What does a binder do with a histidine that sits among greasy side chains, with acidic ones close by? That is the central puzzle on this target, an NlpC/P60 family protein from Alphaproteobacteria. Many members of this family are enzymes that cut peptides of the bacterial cell wall.

Target sequence: MATPQDFYDHLKPFLGLPYIWGADGPSAFDCSGFAQMALASLGLDPSGDQSADGLYRHFSDRRNGTPVLSRADVHCGTIVFYGTQRRVGHIAICLNPTLMIEAGGGGSETISVAIARATGAKVRVRRIDRRHDIVGFRRPTGLPWANNAVDPELPPGIETQ

Starting binder, the first parent sequence: MKIIIFLNGKELRLKSEKEKKGGLAELLSFELNGKEIFLIINPEIKQVIIILRSKDKEFTEEEQKEVLEQVKKEYPDYKIIMAAVLE

Folding the sequences together gives this model.
Amino acid sequence: MATPQDFYDHLKPFLGLPYIWGADGPSAFDCSGFAQMALASLGLDPSGDQSADGLYRHFSDRRNGTPVLSRADVHCGTIVFYGTQRRVGHIAICLNPTLMIEAGGGGSETISVAIARATGAKVRVRRIDRRHDIVGFRRPTGLPWANNAVDPELPPGIETQ
Amino acid sequence: MKIIIFLNGKELRLKSEKEKKGGLAELLSFELNGKEIFLIINPEIKQVIIILRSKDKEFTEEEQKEVLEQVKKEYPDYKIIMAAVLE
Repeated sequence: MATPQDFYDHLKPFLGLPYIWGADGPSAFDCSGFAQMALASLGLDPSGDQSADGLYRHFSDRRNGTPVLSRADVHCGTIVFYGTQRRVGHIAICLNPTLMIEAGGGGSETISVAIARATGAKVRVRRIDRRHDIVGFRRPTGLPWANNAVDPELPPGIETQ
Repeated sequence: MKIIIFLNGKELRLKSEKEKKGGLAELLSFELNGKEIFLIINPEIKQVIIILRSKDKEFTEEEQKEVLEQVKKEYPDYKIIMAAVLE
């Protein structure tokens, strides 16, 4: 049975990546593209290229996700959405009640290494509360571990890297 | 039998292997002389993600093409995403 640590180990190689290749092959990691890639590694990615808002609507369908209403219940694999209720603009994958992994600092317009570095675009671990515009949390249906599974072990200070 | 990868004519050491399990894609890790290549292989969606990591010396364009061609040969018809970490 796959564990939260196994999932984090799949994501670790992405840390620090400032860009990926263009649209017909490797593509830039914007926030939703990275989230979809992470979910695809679990078999939980919806078909097609989705925006953060599209993913919010998908996982707000009760067949695909469950709301997480308390921060203590946020565990590895829970998705956090940022923006407004009307328009979700950013998405990340939580690793525990405090930290999430994201493609941050860039967007779909990041098309070169130079632009990615100038904007600070990279895959990174940060505090969930780094942004103050949390819309909500969703736990995807079908995570391969129980709700009480132990969250991954993370190096001290990883959220500042 | 796992893919064998060469870089500049030298075979990379398979450093670690995590089999596809419980919905998670397979993860292979290779290394040679401070360069690492990670392959995340998901046959259910026919996708391979190639991650090129190095500490001191970047993968050259020629090296990137060399890796890409080998993965394409092993996983024909797969969607391939390749990314590199710059030191």

The histidine is target His10. On its helix lie Asp6, Phe7, Asp9, Pro13 and Phe14; Ser41 and Leu42 sit nearby, and a loop carries Gly16 and Leu17. The binder, a minibinder of 87 residues, meets this surface mainly with its strands. The structures and the shifts in binding described here are a computer model's forecasts, not laboratory observations. Each candidate is compared with the parent sequence of the moment, which changes only when a candidate ranks better.

## Candidate 1: A25M

What happens when binder Ala25, on strand 2, becomes the longer Met? In the parent sequence, the backbone of Ala25 hydrogen-bonds to target His10 and pairs with the backbone of target Ser41.

Prediction: The candidate ranks far worse, and the parent sequence stays. The model finds no placement it trusts, so no new contacts can be read. Met is much bulkier than Ala, and probably crowds a spot where the two backbones run close.

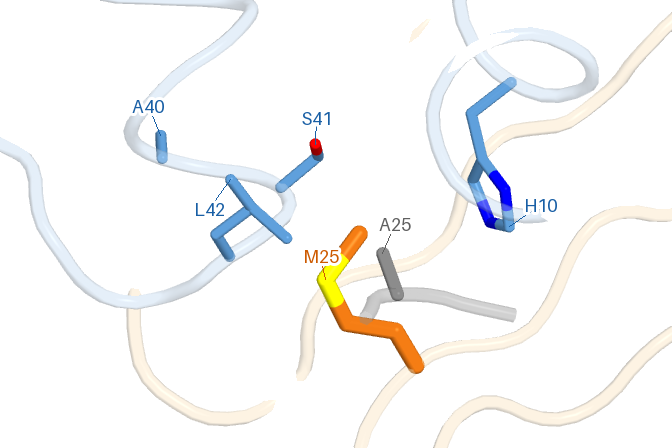
Close-up of A25M laid onto the earlier design's pose, with target His10, Ala40, Ser41 and Leu42; the old side chain is gray, the new one orange and the target's residues blue. Only one of the repeated predictions is pictured each time, with dashes for its possible hydrogen bonds; the description keeps to bonds found in a majority of the models.

## Candidate 2: F38L

Can a smaller greasy residue stand in for binder Phe38? This strand 3 side chain rests against target Pro13.

Prediction: Predicted affinity is much lower, so Phe38 stays. The modelled complex is too uncertain to show where Leu38 goes. A likely reason is the loss of the aromatic ring, whose flat face suits proline well.

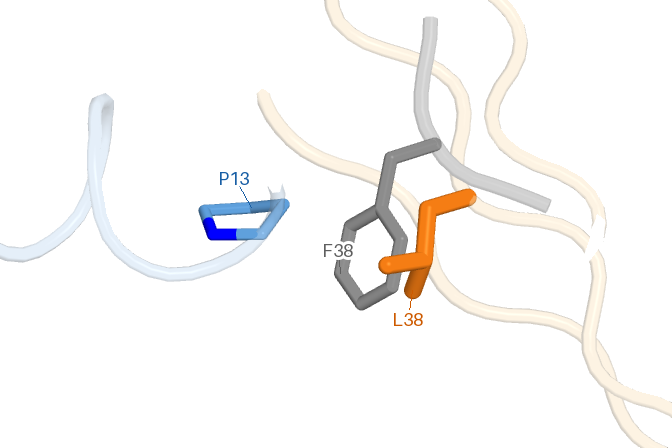
Close-up of F38L beside target Pro13.

## Candidate 3: E11K, D56K, A83G, V85L

What do four mutations do together? Binder Glu11 and Asp56 lie in loops and hold no lasting contact with the target. On strand 5, Ala83 only grazes target residues around Leu17 and Trp21, while Val85 packs against Leu17.

Prediction: This combination is expected to hurt badly, and none of it is kept. Again the model offers no dependable pose. The four mutations arrive together, so the loss can't be pinned on any one of them.

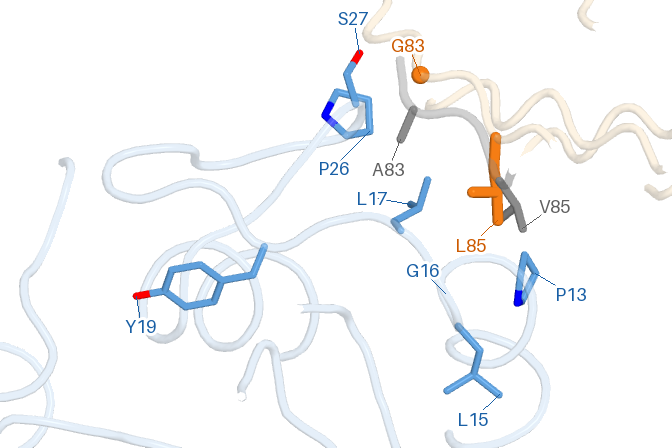
Close-up of V85L and A83G near target Pro13, Leu15, Gly16, Leu17, Tyr19, Pro26 and Ser27.

## Candidate 4: K18I

Should binder Lys18 give up its charge? On strand 1 it forms a salt bridge with target Asp9, and Ile cannot.

Prediction: The candidate ranks better, and K18I enters the parent sequence. Ile18 now packs against both Asp9 and His10. The nonpolar contact with His10 perhaps outweighs the lost charge pairing.

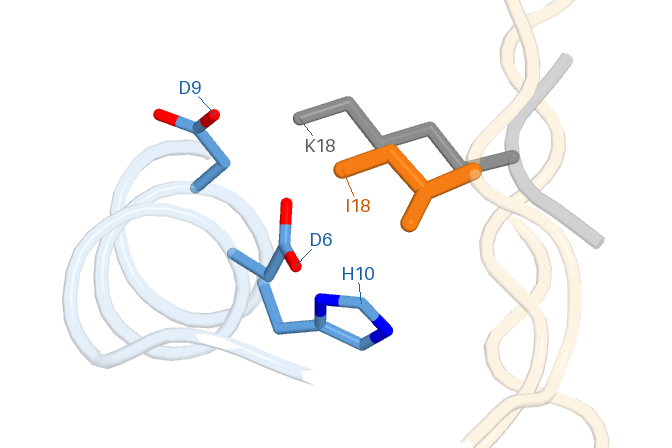
Close-up of K18I near target Asp6, Asp9 and His10.

## Candidate 5: I18K, E58P, M82G, V85I

What if Lys18 returns alongside three other mutations? In the new parent sequence, Ile18 touches Asp9 and His10, and loop residue Glu58 forms a salt bridge with target Arg117. On strand 5, Met82 brushes Trp21 and Val85 has no steady partner.

Prediction: It is predicted to bind worse, and the parent sequence is unchanged. Lys18 recovers its salt bridge with Asp9, Gly82 pairs its backbone with that of Trp21, and Ile85 reaches Gly16, Leu17 and Pro18. Pro58, however, touches nothing. The loss of the Arg117 salt bridge and of Ile18 may both contribute, but the set does not separate them.

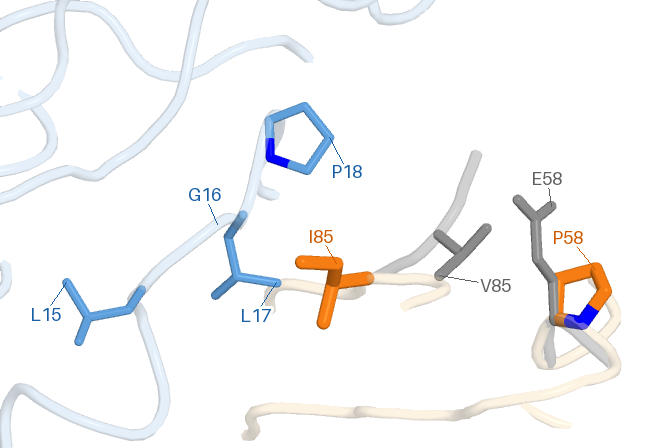
Close-up of V85I and E58P, with the old binder laid onto the new pose, near target Leu15, Gly16, Leu17 and Pro18.

## Candidate 6: K20L

Could a greasy residue do more at binder position 20? Lys20, on strand 1, has no steady target contact.

Prediction: Predicted affinity is lower, so Lys20 remains. Leu20 does find partners in Ala2, Asp6, His10 and Ser41, but the pose shifts. Neighboring Lys21 loses its salt bridge with Asp6, and Ile18 lets go of His10. Those losses plausibly cost more than the new packing returns.

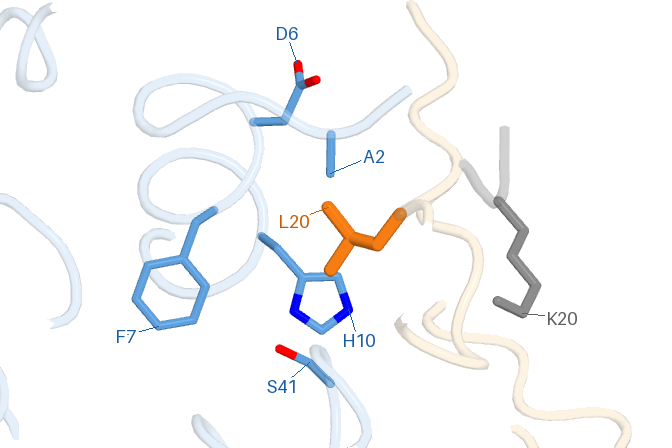
Close-up of K20L near target Ala2, Asp6, Phe7, His10 and Ser41.

## Candidate 7: K21N

How much does the charge on binder Lys21 matter? From its loop, it packs on target Met1, Ala2 and Asp6, and forms a salt bridge with Asp6.

Prediction: The candidate ranks worse, and Lys21 is retained. Asn21 still packs on Met1 and Ala2, and its side chain hydrogen-bonds to the backbone of Met1. Neutral Asn cannot replace the salt bridge with Asp6, which is the likely reason for the drop.

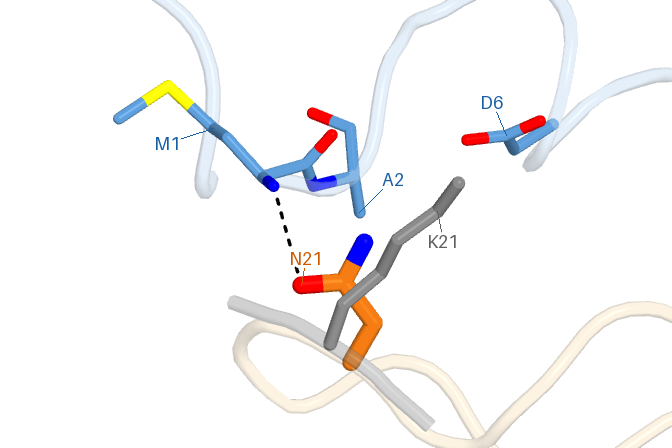
Close-up of K21N near target Met1, Ala2 and Asp6.

## Candidate 8: I18K, I81K, A83G, E87D

Does Lys18 fare differently in other company? Ile18 packs on Asp9 and His10. On strand 5, Ile81 and Ala83 make only light contacts, and Glu87, in a loop, makes none that last.

Prediction: The set is expected to hurt, and nothing is carried forward. Lys18 regains its salt bridge with Asp9, and Lys81 settles against Pro26. Gly83 makes only glancing contacts, and Asp87 has none that persist. Losing the nonpolar contact of Ile18 with His10 may be part of the cost, though four mutations are mixed here.

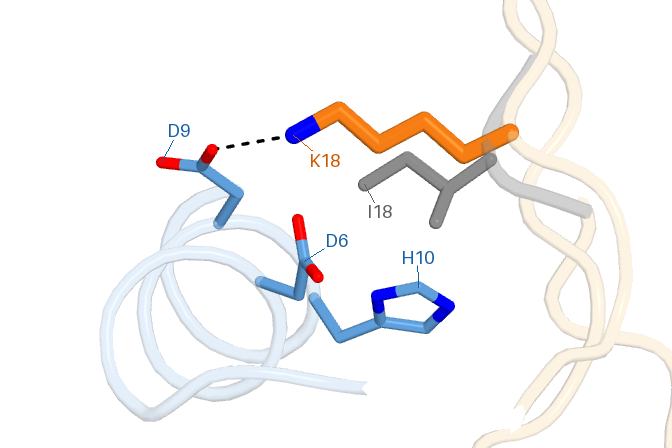
Close-up of I18K near target Asp6, Asp9 and His10.

## Candidate 9: L27S

What if a polar residue faces the histidine? Binder Leu27, on strand 2, packs against target His10.

Prediction: It is predicted to bind far worse, and Leu27 stays. Ser27 gains a hydrogen bond to His10, yet Ile18 loses its hold on that residue, and Ala25 loses its backbone bonds to His10 and Ser41. Small, polar Ser probably can't replace the greasy packing of Leu, and one hydrogen bond does not seem to make up for it.

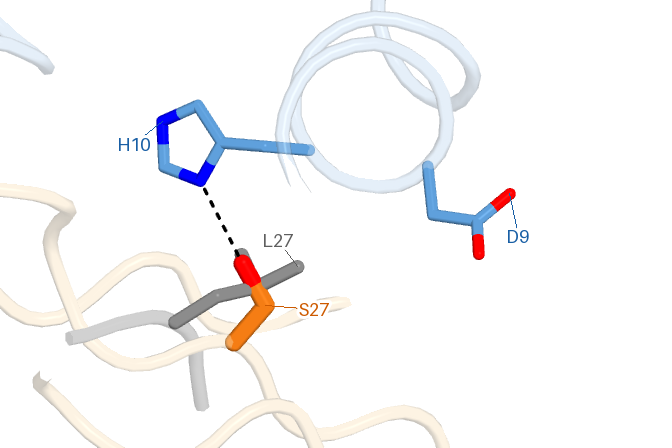
Close-up of L27S near target Asp9 and His10.

## Candidate 10: A84V

Is a residue without target contacts free to change? Binder Ala84, on strand 5, has no steady partner, and Val adds only a little bulk.

Prediction: The candidate ranks far worse, leaving the parent sequence as it was. Val84 just skims Leu17, the pose shifts, and Ala25 loses its backbone pairing with Ser41. The added bulk may disturb how the strand sits, but the contacts alone don't settle the cause.

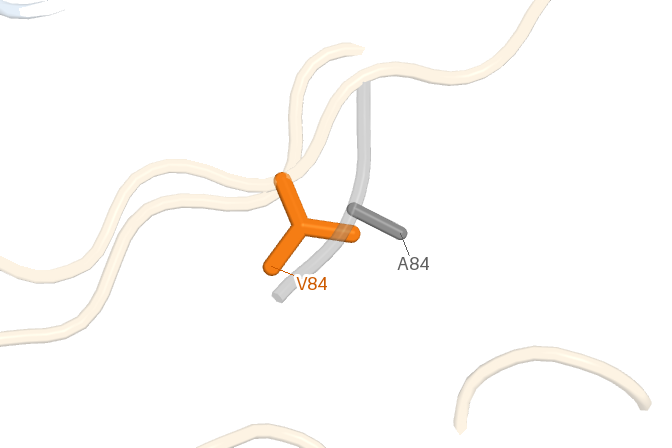
Close-up of A84V, with the old binder laid onto the new pose; no target residue lies close enough to be drawn.

## Candidate 11: G22F, E26N, L27N, A83M

What do two larger side chains and two Asn residues bring? Binder Gly22, Glu26 and Ala83 touch the target only lightly, whereas Leu27 packs on His10.

Prediction: Predicted affinity is much lower, and all four mutations are dropped. No reliable pose emerges. Polar Asn27 in place of Leu27 is a plausible contributor, but the other three cannot be ruled out.

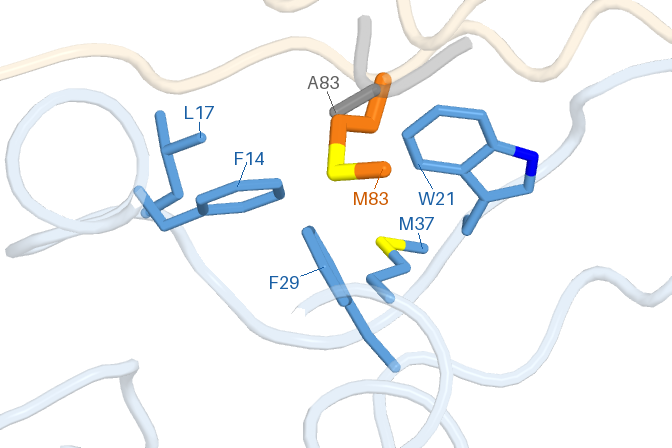
Close-up of A83M laid onto the earlier design's pose, near target Phe14, Leu17, Trp21, Phe29 and Met37.

## Candidate 12: V85A

Can binder Val85 be trimmed? In this parent sequence it sits on strand 5 without a steady target contact.

Prediction: Trimming it is expected to hurt severely, so Val85 stays. Ala85 packs on Gly16, while Leu27 gains Pro13 and Ala83 gains Ser27. Ala offers less nonpolar surface than Val, which may matter, but these added contacts do not explain so large a fall.

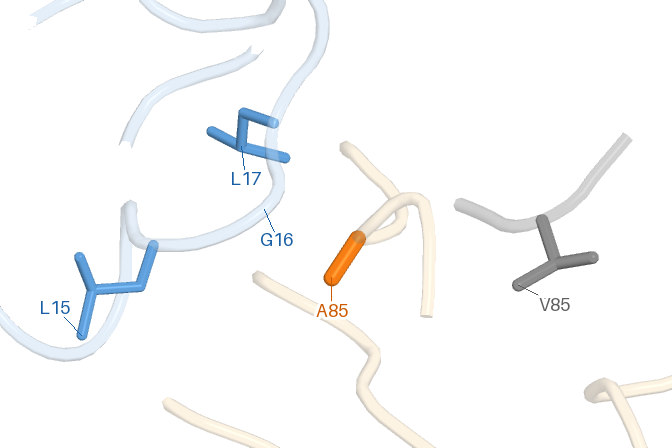
Close-up of V85A, with the old binder laid onto the new pose, near target Leu15, Gly16 and Leu17.

## Candidate 13: L24H, F38V, M82Y, A83F

What if the best-connected leucine changes along with three others? Binder Leu24, on strand 2, packs on Ala2, Asp6, Phe7, His10, Ser41 and Leu42. Phe38 packs on Pro13, and Met82 and Ala83 barely meet the target.

Prediction: This set ranks far worse and is set aside. The model cannot place the complex with confidence. Swapping Leu24 for polar His and removing the ring of Phe38 could each do harm, but their shares can't be told apart.

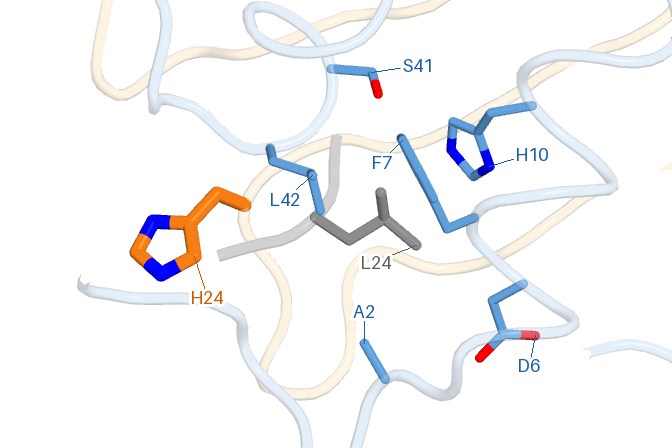
Close-up of L24H laid onto the earlier design's pose, near target Ala2, Asp6, Phe7, His10, Ser41 and Leu42.

## Candidate 14: K79L

Does a greasy residue help at binder position 79? Lys79, on strand 5, has no lasting target contact.

Prediction: It is predicted to bind worse, and Lys79 is kept. Leu79 finds no steady partner either, so the contacts leave the result unexplained.

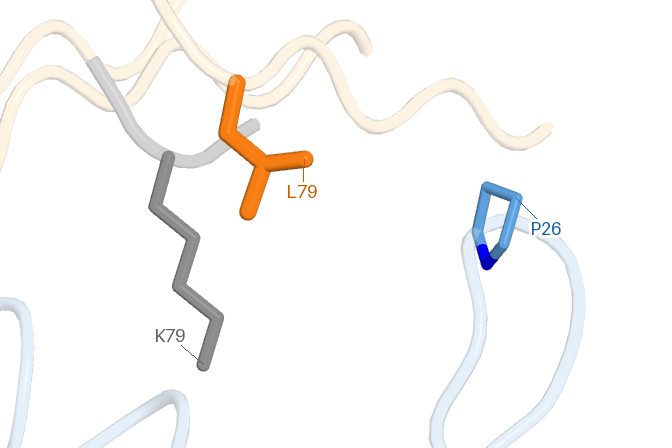
Close-up of K79L near target Pro26.

## Candidate 15: K21N, I40Q, M82Q, V85I

What happens when K21N returns with three partners? Lys21 has its salt bridge with Asp6, and Ile40, on strand 3, packs on Phe14. Met82 brushes Trp21, and Val85 lacks a steady contact.

Prediction: Predicted affinity is higher, and all four mutations join K18I in the parent sequence. Asn21 keeps only Met1, Gln40 moves to His10, Gln82 touches nothing steadily, and Ile85 packs on Leu17. Polar Gln40 beside His10 and the larger Ile85 may repay the lost salt bridge, but no single mutation earns the credit.

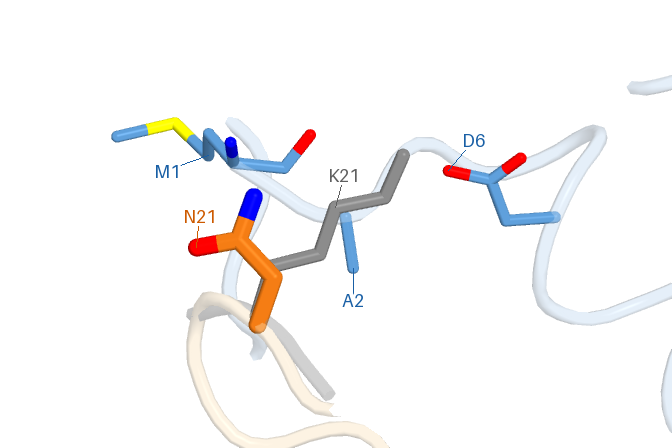
Close-up of K21N near target Met1, Ala2 and Asp6.

## Candidate 16: K20L

Does K20L behave the same way now that its neighbor is Asn21? Lys20 still has no steady target contact.

Prediction: This time the candidate ranks better, and K20L is carried forward. Leu20 packs on Asp6, His10, Ser41 and Leu42. The pose shifts, Asn21 trades Met1 for Leu42, and Leu27 gains Pro13, though Leu24 gives up Ala2 and Asp6. One likely difference from the earlier attempt is that no Lys21 salt bridge remains to be lost.

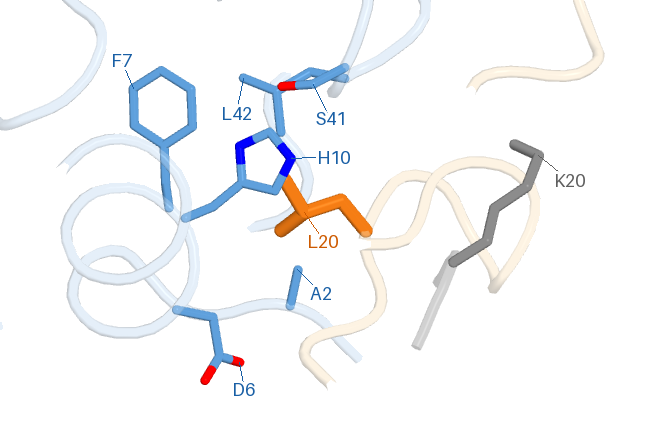
Close-up of K20L, with the old binder laid onto the new pose, near target Ala2, Asp6, Phe7, His10, Ser41 and Leu42.

## Candidate 17: I85R

Could binder position 85 take a long, charged side chain? Ile85 packs on target Gly16 and Leu17.

Prediction: The mutation is expected to hurt badly, and Ile85 stays. The model gives no pose worth reading. Arg is charged and larger, and so probably a poor fit against this nonpolar loop.

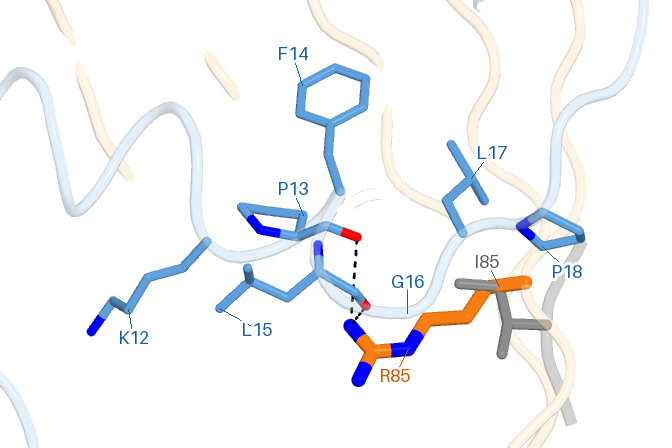
Close-up of I85R near target Lys12, Pro13, Phe14, Leu15, Gly16, Leu17 and Pro18.

## Candidate 18: E19P, L20K, N21K, Q40I

What if three recent changes are reversed and a proline is added? Glu19, on strand 1, grazes Ala2. Leu20 packs on Asp6, His10, Ser41 and Leu42, and Asn21 packs on Leu42. Gln40 packs on His10 and Met37, and hydrogen-bonds to His10.

Prediction: It ranks far worse, and the parent sequence stands. Lys21 regains its Asp6 salt bridge, Ile40 returns to Phe14, and Leu24 recovers Ala2, Asp6 and Phe7. Pro19 and Lys20, however, hold nothing steady. The loss of Leu20's packing and Gln40's hydrogen bond may explain part of the fall; the new proline may also disturb the strand.

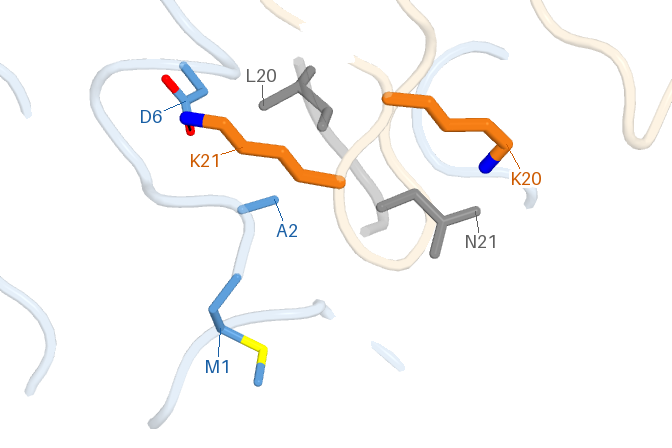
Close-up of N21K and L20K, with the old binder laid onto the new pose, near target Met1, Ala2 and Asp6.

## The final design

Which sequence is best overall? It is the parent sequence from candidate 16, carrying K18I, K20L, K21N, I40Q, M82Q and V85I. It ranks far better than the starting binder, and its modelled interface is confident.

Final binder sequence: MKIIIFLNGKELRLKSEIELNGGLAELLSFELNGKEIFLQINPEIKQVIIILRSKDKEFTEEEQKEVLEQVKKEYPDYKIIQAAILE

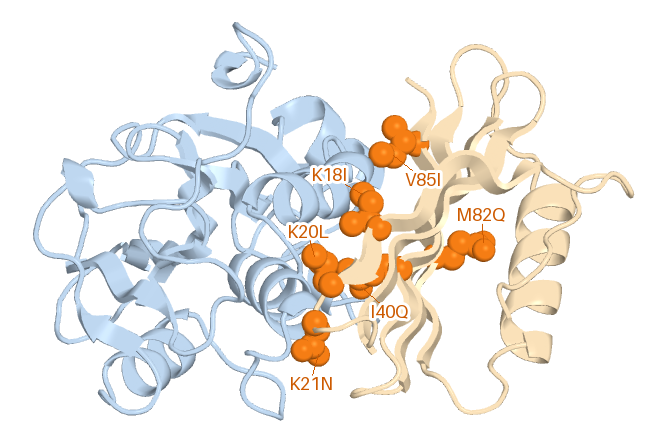
The whole final complex, with the target in pale blue, the binder in pale orange, and the side chains that differ from the start as orange spheres.

## What does this target want from a binder?

Around target His10, the predictions favor mostly nonpolar side chains: Ile18, Leu20 and Leu27. Ser27 fares far worse despite its hydrogen bond. Leu20 depends on context, since it ranks worse beside Lys21 and better once Asn21 and its companions are in place. Gln40 adds a polar contact to His10, but it was only ever tested in combinations. K21N alone ranks worse, so Asn21 is not an improvement in its own right.

Position 25 favors a small residue, as Met there ranks far worse. Against Pro13, the predictions favor the aromatic Phe38 over Leu. By Gly16 and Leu17, a mid-sized nonpolar residue at position 85 looks best: Ala and Arg both rank far worse, while Ile appears in one better set and one worse.

Other contacts were never tested. Ile49 and Ile51 pack on Phe14, and the side chains of Asn42 and Arg53 hydrogen-bond to the target's backbone, so keeping them is the cautious choice.

What should be avoided? The predictions disfavor bulk at position 25, charge at position 85, and polar replacements for Leu27. They also warn against treating residues without contacts as free to change: A84V and K79L both rank worse, for reasons the contacts do not make clear.